# Fitting a helical minibinder to TsaB

The binder covers a stretch of neighbouring helices on the target, where small and hydrophobic side chains are bordered by charged residues and a polar loop. The target is TsaB from Verrucomicrobiota, the type 1 dimerization subunit of the tRNA (adenosine(37)-N6)-threonylcarbamoyltransferase complex.

Target sequence: MGRSPFGSHSWPRKVALVRTQRRTHPRDRRGAAAMKTMAFELSSAQGSIALLENGAVLFERTFPNDRKHSGLFFENLRFSLQQFGAPEAIVVGLGPGSYAGVRIAIATAIGLRAAGRTTVVGLPSICALEVESSEHCVIGDARRQSFFFARVKDGRVIEGPDLHPASELEAKLRNLALPIYSTEPLPQFPQSIRAFSVARKLAERAREQAGEIDDTRSLEPIYLREPHITQPKTARMPAINK

The binder has 68 residues and meets this surface with two helices.

Starting design: SKKKKEKEERRKEILKWYPIVLEILDEWFDEDEDDDDDDEEESEENEKELKEAKKKLLELFMDLLDSV

In silico complex, binder last:
């Protein structure tokens, strides 16, 4: 069981992202419901930031998300904050996927929470693929000759993510006969279609699922296996010194 | 005053998260140290890219501190 670098503790009480939904006229949503919601999605090679207000997109950017472009997230986030101010809520994609990307997104969201009374919630990145189908499979390389599998319906993960060897996954996919997506090319699964999760979809999922989100859940990356404890090969260099 | 204490607590929290993000960036760039192809040009490019990412992170961090 891994510890969160953010001082593992129980989640705060109920998140004020969206109030319990009531079936009323749209204008009856209070000022809290007219809030700005920002989302971060950094679990794969395409990073994304979005800012929505009442379901309308105010700001949306996609950018390469790898080490060579790791500053683009901060640059685009800074731009959004300068133009539109701090959001009232942040939705973070928890993966599975890039461990570094997801952790950067989580840590930055916590920093923004500290700066501006912003609430933070997490959702699985795989529920937010930018695709047309309402029900589909998401797969990816999980190393050690294994792949992850998840089934998503109406923006909810209804099965997985679980690990499978290639032959088992092939049989499973054939039996389901659903669209198959992955954020990466998979030579062993050429029938899969490359698609990325996007922050806009995360924000939309959070709005759709308001009142269902467990705000007591810790903000942790989704792990496909128990974390492997290894010592870093190099000591962390201080970035801010004396 | 109550407002002053709240600002101080927010600043302390911001000061806490910044080194965490720096550590994650360092770890991300360290993943290439296992590469047998340790050529000088790629190593210099990685150092330049890490510096640039840290610069952009620092700019964001300073904006956040100033916003409190």
């Amino acid at each position: 069981m891994g510890r969160s670098p953010f001082g593992s503790h129980s989640w705060p009480r109920k998140v004020a992202l969206v109030r319990t939904q009531r079936r009323t006229h749209p204008r009856d949503r209070r000022g809290a419901a007219a809030m700005k919601t920002m989302a971060f999605e950094l679990s794969s090679a395409q990073g994304s930031i979005a800012l929505l207000e009442n379901g309308a997109v105010l700001f949306e950017r996609t950018f390469p998300n790898d080490r060579k472009h790791s500053g683009l997230f901060f640059e685009n986030l800074r731009f959004s904050l300068q133009q539109f101010g701090a959001p009232e809520a942040i939705v973070v994609g928890l993966g599975p996927g890039s461990y570094a990307g997801v952790r950067i997104a989580i840590a930055t969201a916590i920093g923004l929470r500290a700066a501006g009374r912003t609430t933070v919630v997490g959702l699985p990145s795989i529920c937010a693929l930018e695709v047309e189908s309402s029900e589909h499979c998401v797969i990816g390389d999980a190393r050690r000759q294994s792949f992850f599998f998840a089934r998503v319906k109406d923006g909810r993960v209804i099965e997985g993510p679980d690990l499978h060897p290639a032959s088992e996954l092939e049989a499973k996919l054939r039996n389901l006969a659903l669209p198959i997506y992955s954020t990466e090319p998979l030579p062993q699964f050429p029938q899969s279609i490359r698609a990325f999760s996007v922050a806009r979809k995360l924000a939309e999922r959070a709005r759709e699922q308001a009142g269902e989100i467990d705000d007591t859940r810790s903000l942790e990356p989704i792990y496909l296996r128990e974390p492997h404890i290894t010592q870093p090969k190099t000591a962390r260099m201080p970035a801010i010194n004396k | 005053s109550k407002k002053k204490k709240e600002k101080e607590e927010r600043r302390k929290e911001i000061l806490k998260w910044y080194p965490i993000v720096l550590e994650i960036l360092d770890e991300w760039f360290d993943e290439d140290e296992d590469d047998d192809d340790d050529d000088e040009e790629e190593s210099e490019e990685n150092e330049k890219e890490l510096k640039e990412a840290k610069k952009k992170l620092l700019e964001l961090f300073m904006d956040l501190l100033d916003s409190v």

All structures and binding changes here are computed predictions, not experimental observations. Each mutant is made from, and compared with, the current lead, the best design so far. Residues belong to the binder unless assigned to the target.

## W17E

Would the W17E mutant be predicted to lose grip on the target? Yes, its predicted grip loosens greatly. W17, in the first helix, lies across target A107, T108 and G111, whereas the glutamate mutant has no reliable placement. These small residues probably make room for a broad ring and offer nothing to offset a buried charge.

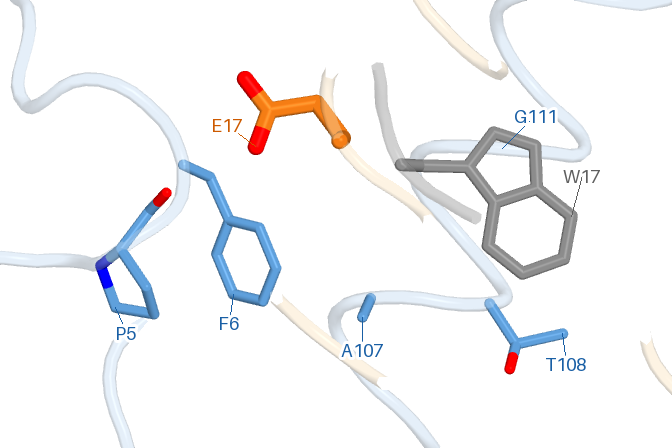
W17E laid onto the earlier pose, with the old side chain gray, the new one orange, and target residues, including A107, T108 and G111, blue. Only one of the repeated predictions is pictured each time, with dashes for its possible hydrogen bonds; the discussion ignores those that don't recur across predictions.

## I20L

If we introduce I20L, should we expect the binder to improve? Yes, improvement is expected, and this mutant becomes the current lead. I20, in the first helix, only grazes target A107, and leucine makes no consistent contact. The binder shifts, but the contacts do not explain the gain.

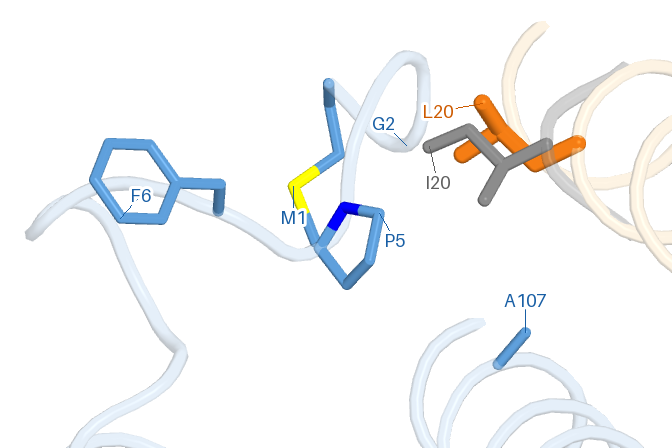
I20L with target residues including P5, F6 and A107.

## K56T

Does K56T tend to improve or spoil predicted binding? It tends to spoil it, so lysine stays. From the second helix, K56 rests against target G71, F74 and E75 and forms a salt bridge with the last. Threonine still meets target F74 and E75 but is short and uncharged. Losing the bridge probably matters, although the binder also shifts and D63 loses its hydrogen bond to target Q82.

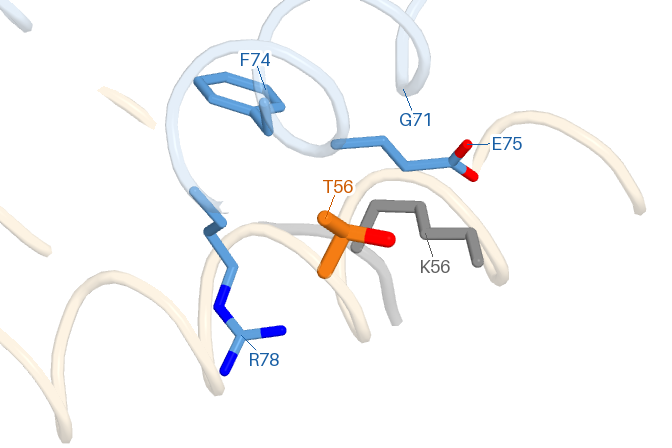
K56T with target G71, F74, E75 and R78.

## E27P

Is E27P predicted to be a better binder than the current lead? No, it is modelled as a poorer one. E27, in the first helix, forms a salt bridge with target R103. Proline only brushes target Y99, and the binder sits differently. Both the missing charge and proline's tendency to disrupt helices may contribute.

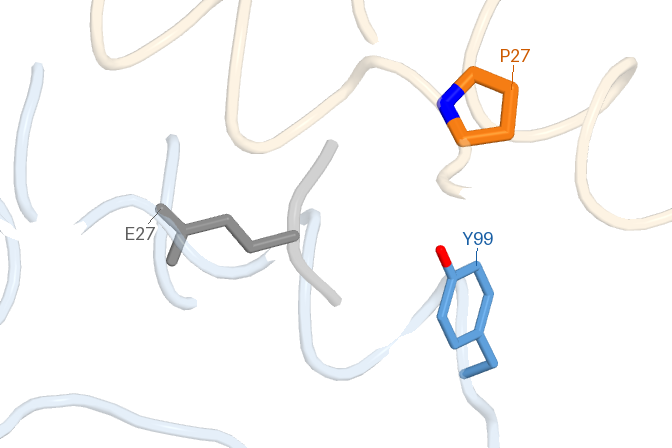
E27P near target Y99, with the old binder laid onto the new pose.

## L57R

Would L57R be expected to loosen the binder's grip? Yes, the computed grip loosens severely. L57, in the second helix, leans on target F74, and with arginine no dependable bound arrangement emerges. A long, charged side chain is probably hard to accommodate against this nonpolar ring.

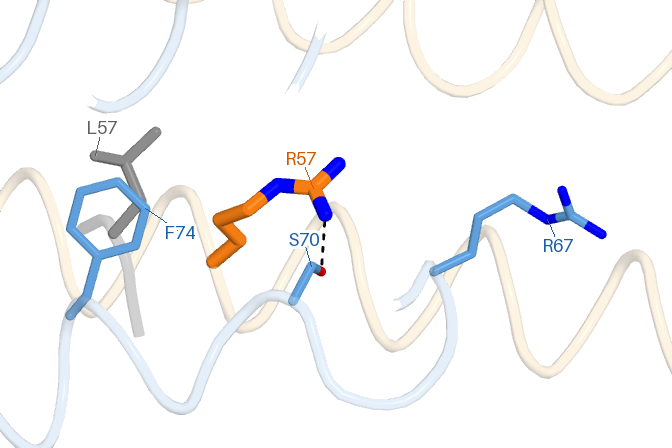
L57R with target R67, S70 and F74.

## E13I

Should we expect an improvement from E13I? No, expect a decline. Either side chain at this first-helix position touches target A114. As the binder shifts, I14 gains contact with that alanine and R10 loses target A115. These exchanges give no clear cause, but added hydrophobicity brings no apparent benefit.

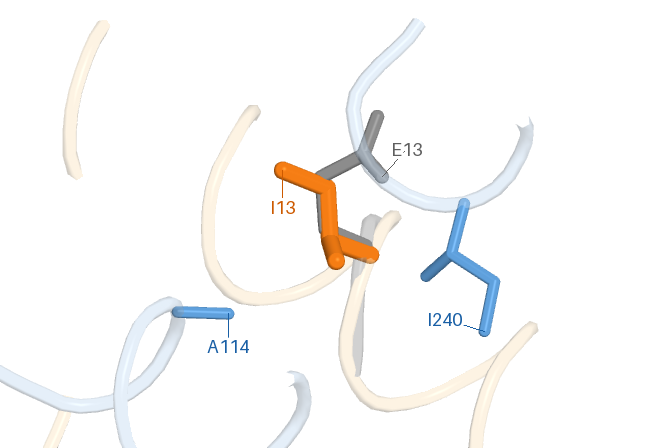
E13I near target A114 and I240, with the old binder laid onto the new pose.

## W28L

Is W28L predicted to help or harm binding? It is predicted to harm it greatly. W28, near the end of the first helix, spans target D66, R67, S70, A100 and I104. The leucine mutant cannot be placed with confidence. Its smaller, nonaromatic side chain probably fails to fill the space between the target's loop and helices.

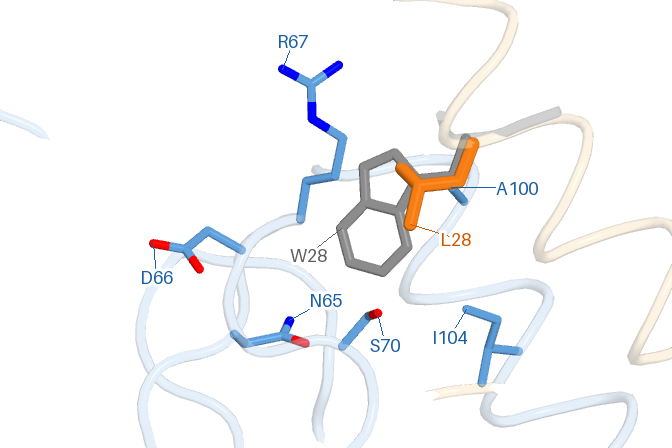
W28L with target N65, D66, R67, S70, A100 and I104.

## N46E

Does the N46E version outperform the current lead in prediction? No, it is computed to be a poorer binder. N46, in the second helix, skims target R67. Glutamate forms a salt bridge with that arginine, and the binder shifts. The new contact looks favorable and leaves the decline unexplained: an added salt bridge does not guarantee a better design.

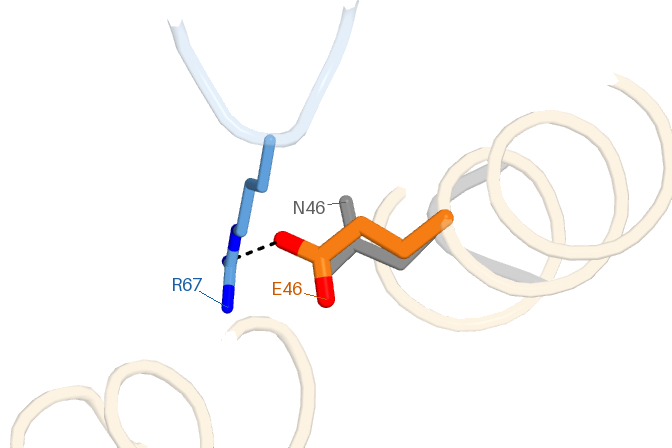
N46E with target R67.

## A53G

If A53G is made, is the binder predicted to lose grip? Yes, its modelled grip loosens. A53, in the second helix, sits against target S70. Glycine makes only glancing contact with target S70, G71 and F74, and L60 loses target R78 as the binder shifts. The alanine methyl group probably both fills space and steadies the helix.

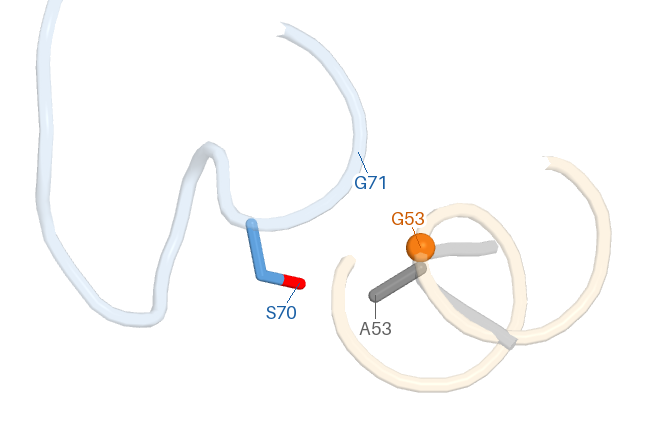
A53G with target S70 and G71.

## N46L

If we introduce N46L, should we expect a better binder? No, expect a steep decline. Like asparagine, leucine hardly reaches target R67. It also grazes target A100, and the binder adopts a different pose. Such faint contacts explain little, but since charged and hydrophobic replacements both fare worse, asparagine may help maintain the local shape.

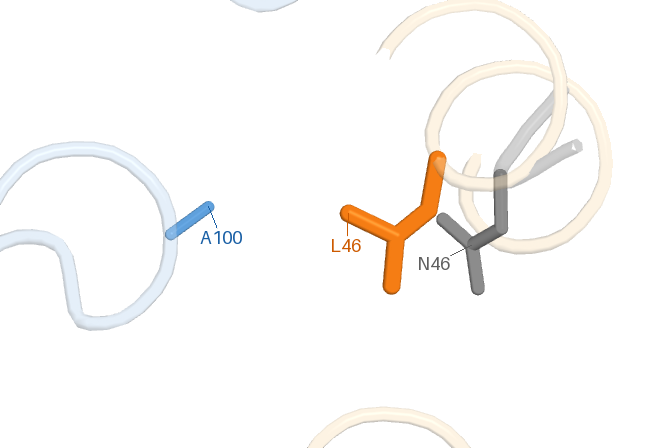
N46L near target A100, with the old binder laid onto the new pose.

## L57A

Does L57A tend to improve or spoil computed binding? It tends to improve it, and joins I20L in the current lead. Alanine keeps leucine's contact with target F74. The binder shifts, and the gain comes despite R10 losing target A115 and W17 losing a hydrogen bond to the backbone of target A107. Taken with L57R, this suggests a tight space that suits a small nonpolar side chain.

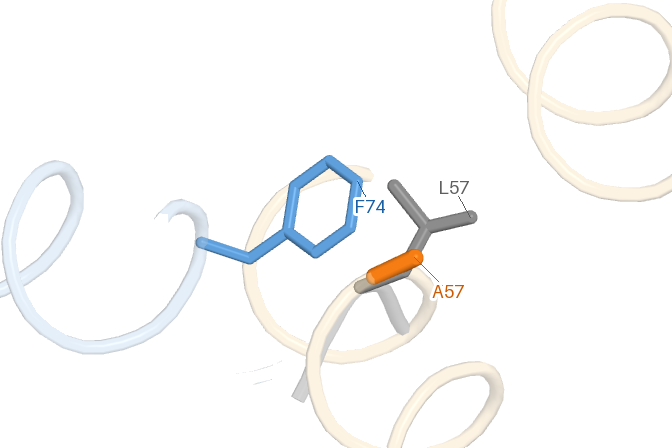
L57A with target F74.

## W28Y+E49N

Is W28Y+E49N predicted to bind better than the current lead? Yes, it is the better binder in prediction, and both mutations are carried forward. Tyrosine gives up tryptophan's contacts with target N65, S70 and I104, keeps target D66, R67 and A100, and adds hydrogen bonding with target R67, including its backbone. In the second helix, N49 touches target K68 as glutamate does. With the binder shifted, F29 reaches target S70 and E31 forms a salt bridge with target R67.

A ring bearing a hydroxyl may suit this polar loop where leucine does not, but neither mutation is tested alone, so neither can take the credit.

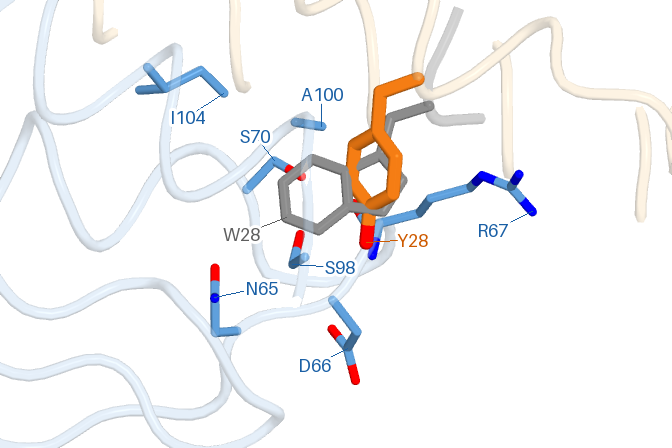
W28Y with target residues including D66, R67, S70 and A100.

## E13I+M62E

Would E13I+M62E be predicted to weaken the grip? Yes, the modelled grip weakens. Position 13 still meets target A114, and position 62, in the second helix, has no lasting target contact before or after. R10 gains target A114, but F29 loses target S70, E31 its bridge to target R67, and D63 its hydrogen bond to target Q82. E13I alone hurts an earlier lead and may do so here, while the role of M62E is unresolved.

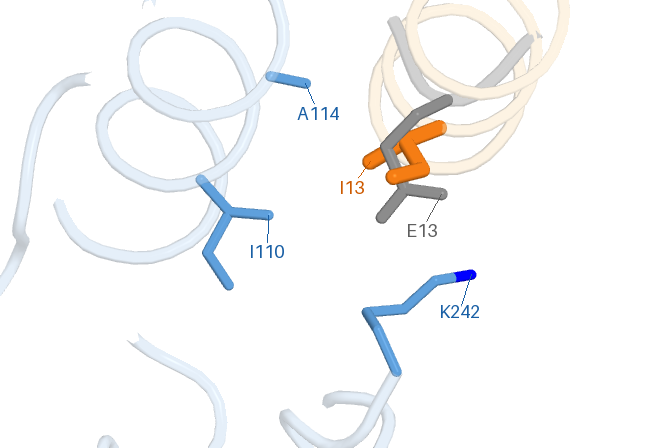
E13I with target I110, A114 and K242.

## F29I

Should we expect F29I to improve the binder? No, expect a large decline. F29, at the end of the first helix, lies against target R67 and S70, whereas isoleucine keeps no regular contact. In the shifted binder N46 meets target R67, but Y28 loses a backbone hydrogen bond and E31 its salt bridge to that arginine, and K56 leaves target F74. The flat ring probably supports these interactions in a way that branched isoleucine cannot.

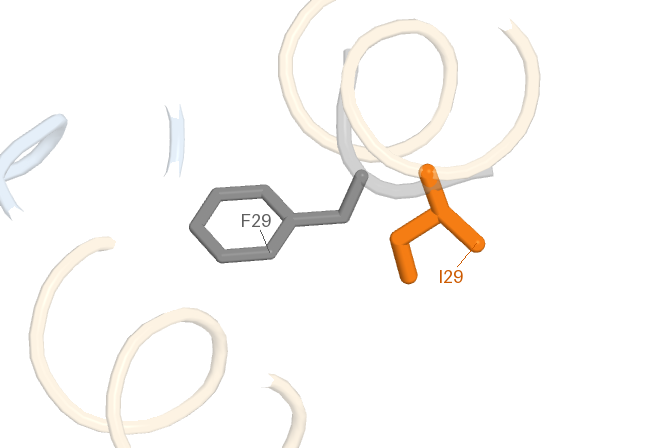
F29I, with the old binder laid onto the new pose and no target residue close enough to draw.

## E13I+D63V

Is E13I+D63V predicted to improve or spoil binding? It is predicted to spoil it. Position 13 again keeps target A114. In the second helix, valine touches target R78 and Q82 but cannot reproduce aspartate's salt bridge to the former or hydrogen bond to the latter. The binder shifts, and F29, E59 and L64 also lose contacts. The missing polar bonds are a plausible cost, but their effect cannot be separated from that of E13I.

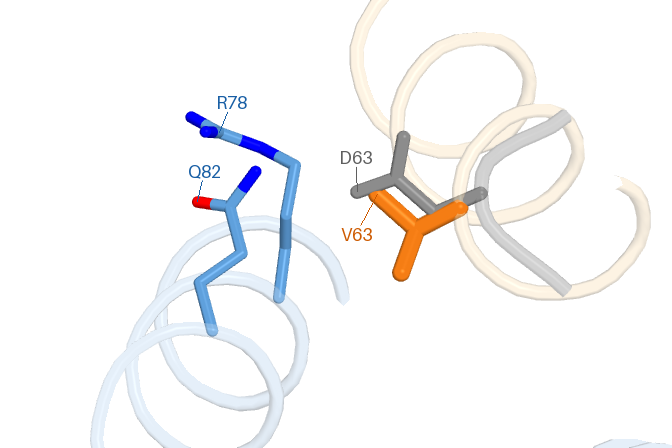
D63V with target R78 and Q82.

## I20L+W28Y+E49N+L57A

The best design overall carries these four mutations. It is predicted to bind far better than the starting design, with a confidently modelled interface.

Final design: SKKKKEKEERRKEILKWYPLVLEILDEYFDEDEDDDDDDEEESEENEKNLKEAKKKALELFMDLLDSV

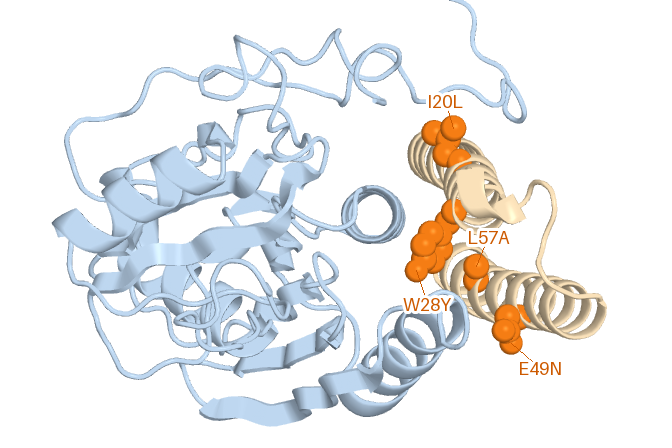
The final complex, with the target pale blue, the binder pale orange, and side chains that differ from the start as orange spheres.

The predictions favor aromatic anchors on the first helix: W17 over the small residues around target A107, and Y28 and F29 at the loop around target R67. Between these, V21, I24 and L25 supply nonpolar contact. On the second helix, they favor alanine at 53 and 57, facing target S70 and F74. Around this core, the favored design matches charges: E27 with target R103, E31 with target R67, K56 with target E75, and E59 and D63 with target R78. L20, N46 and E13 are also preferred to the alternatives tried, for less evident reasons.

The predictions disfavor charge at 17 or 57, aliphatic replacements for the rings at 28 and 29, threonine in place of the lysine at 56, and helix-weakening proline at 27 or glycine at 53.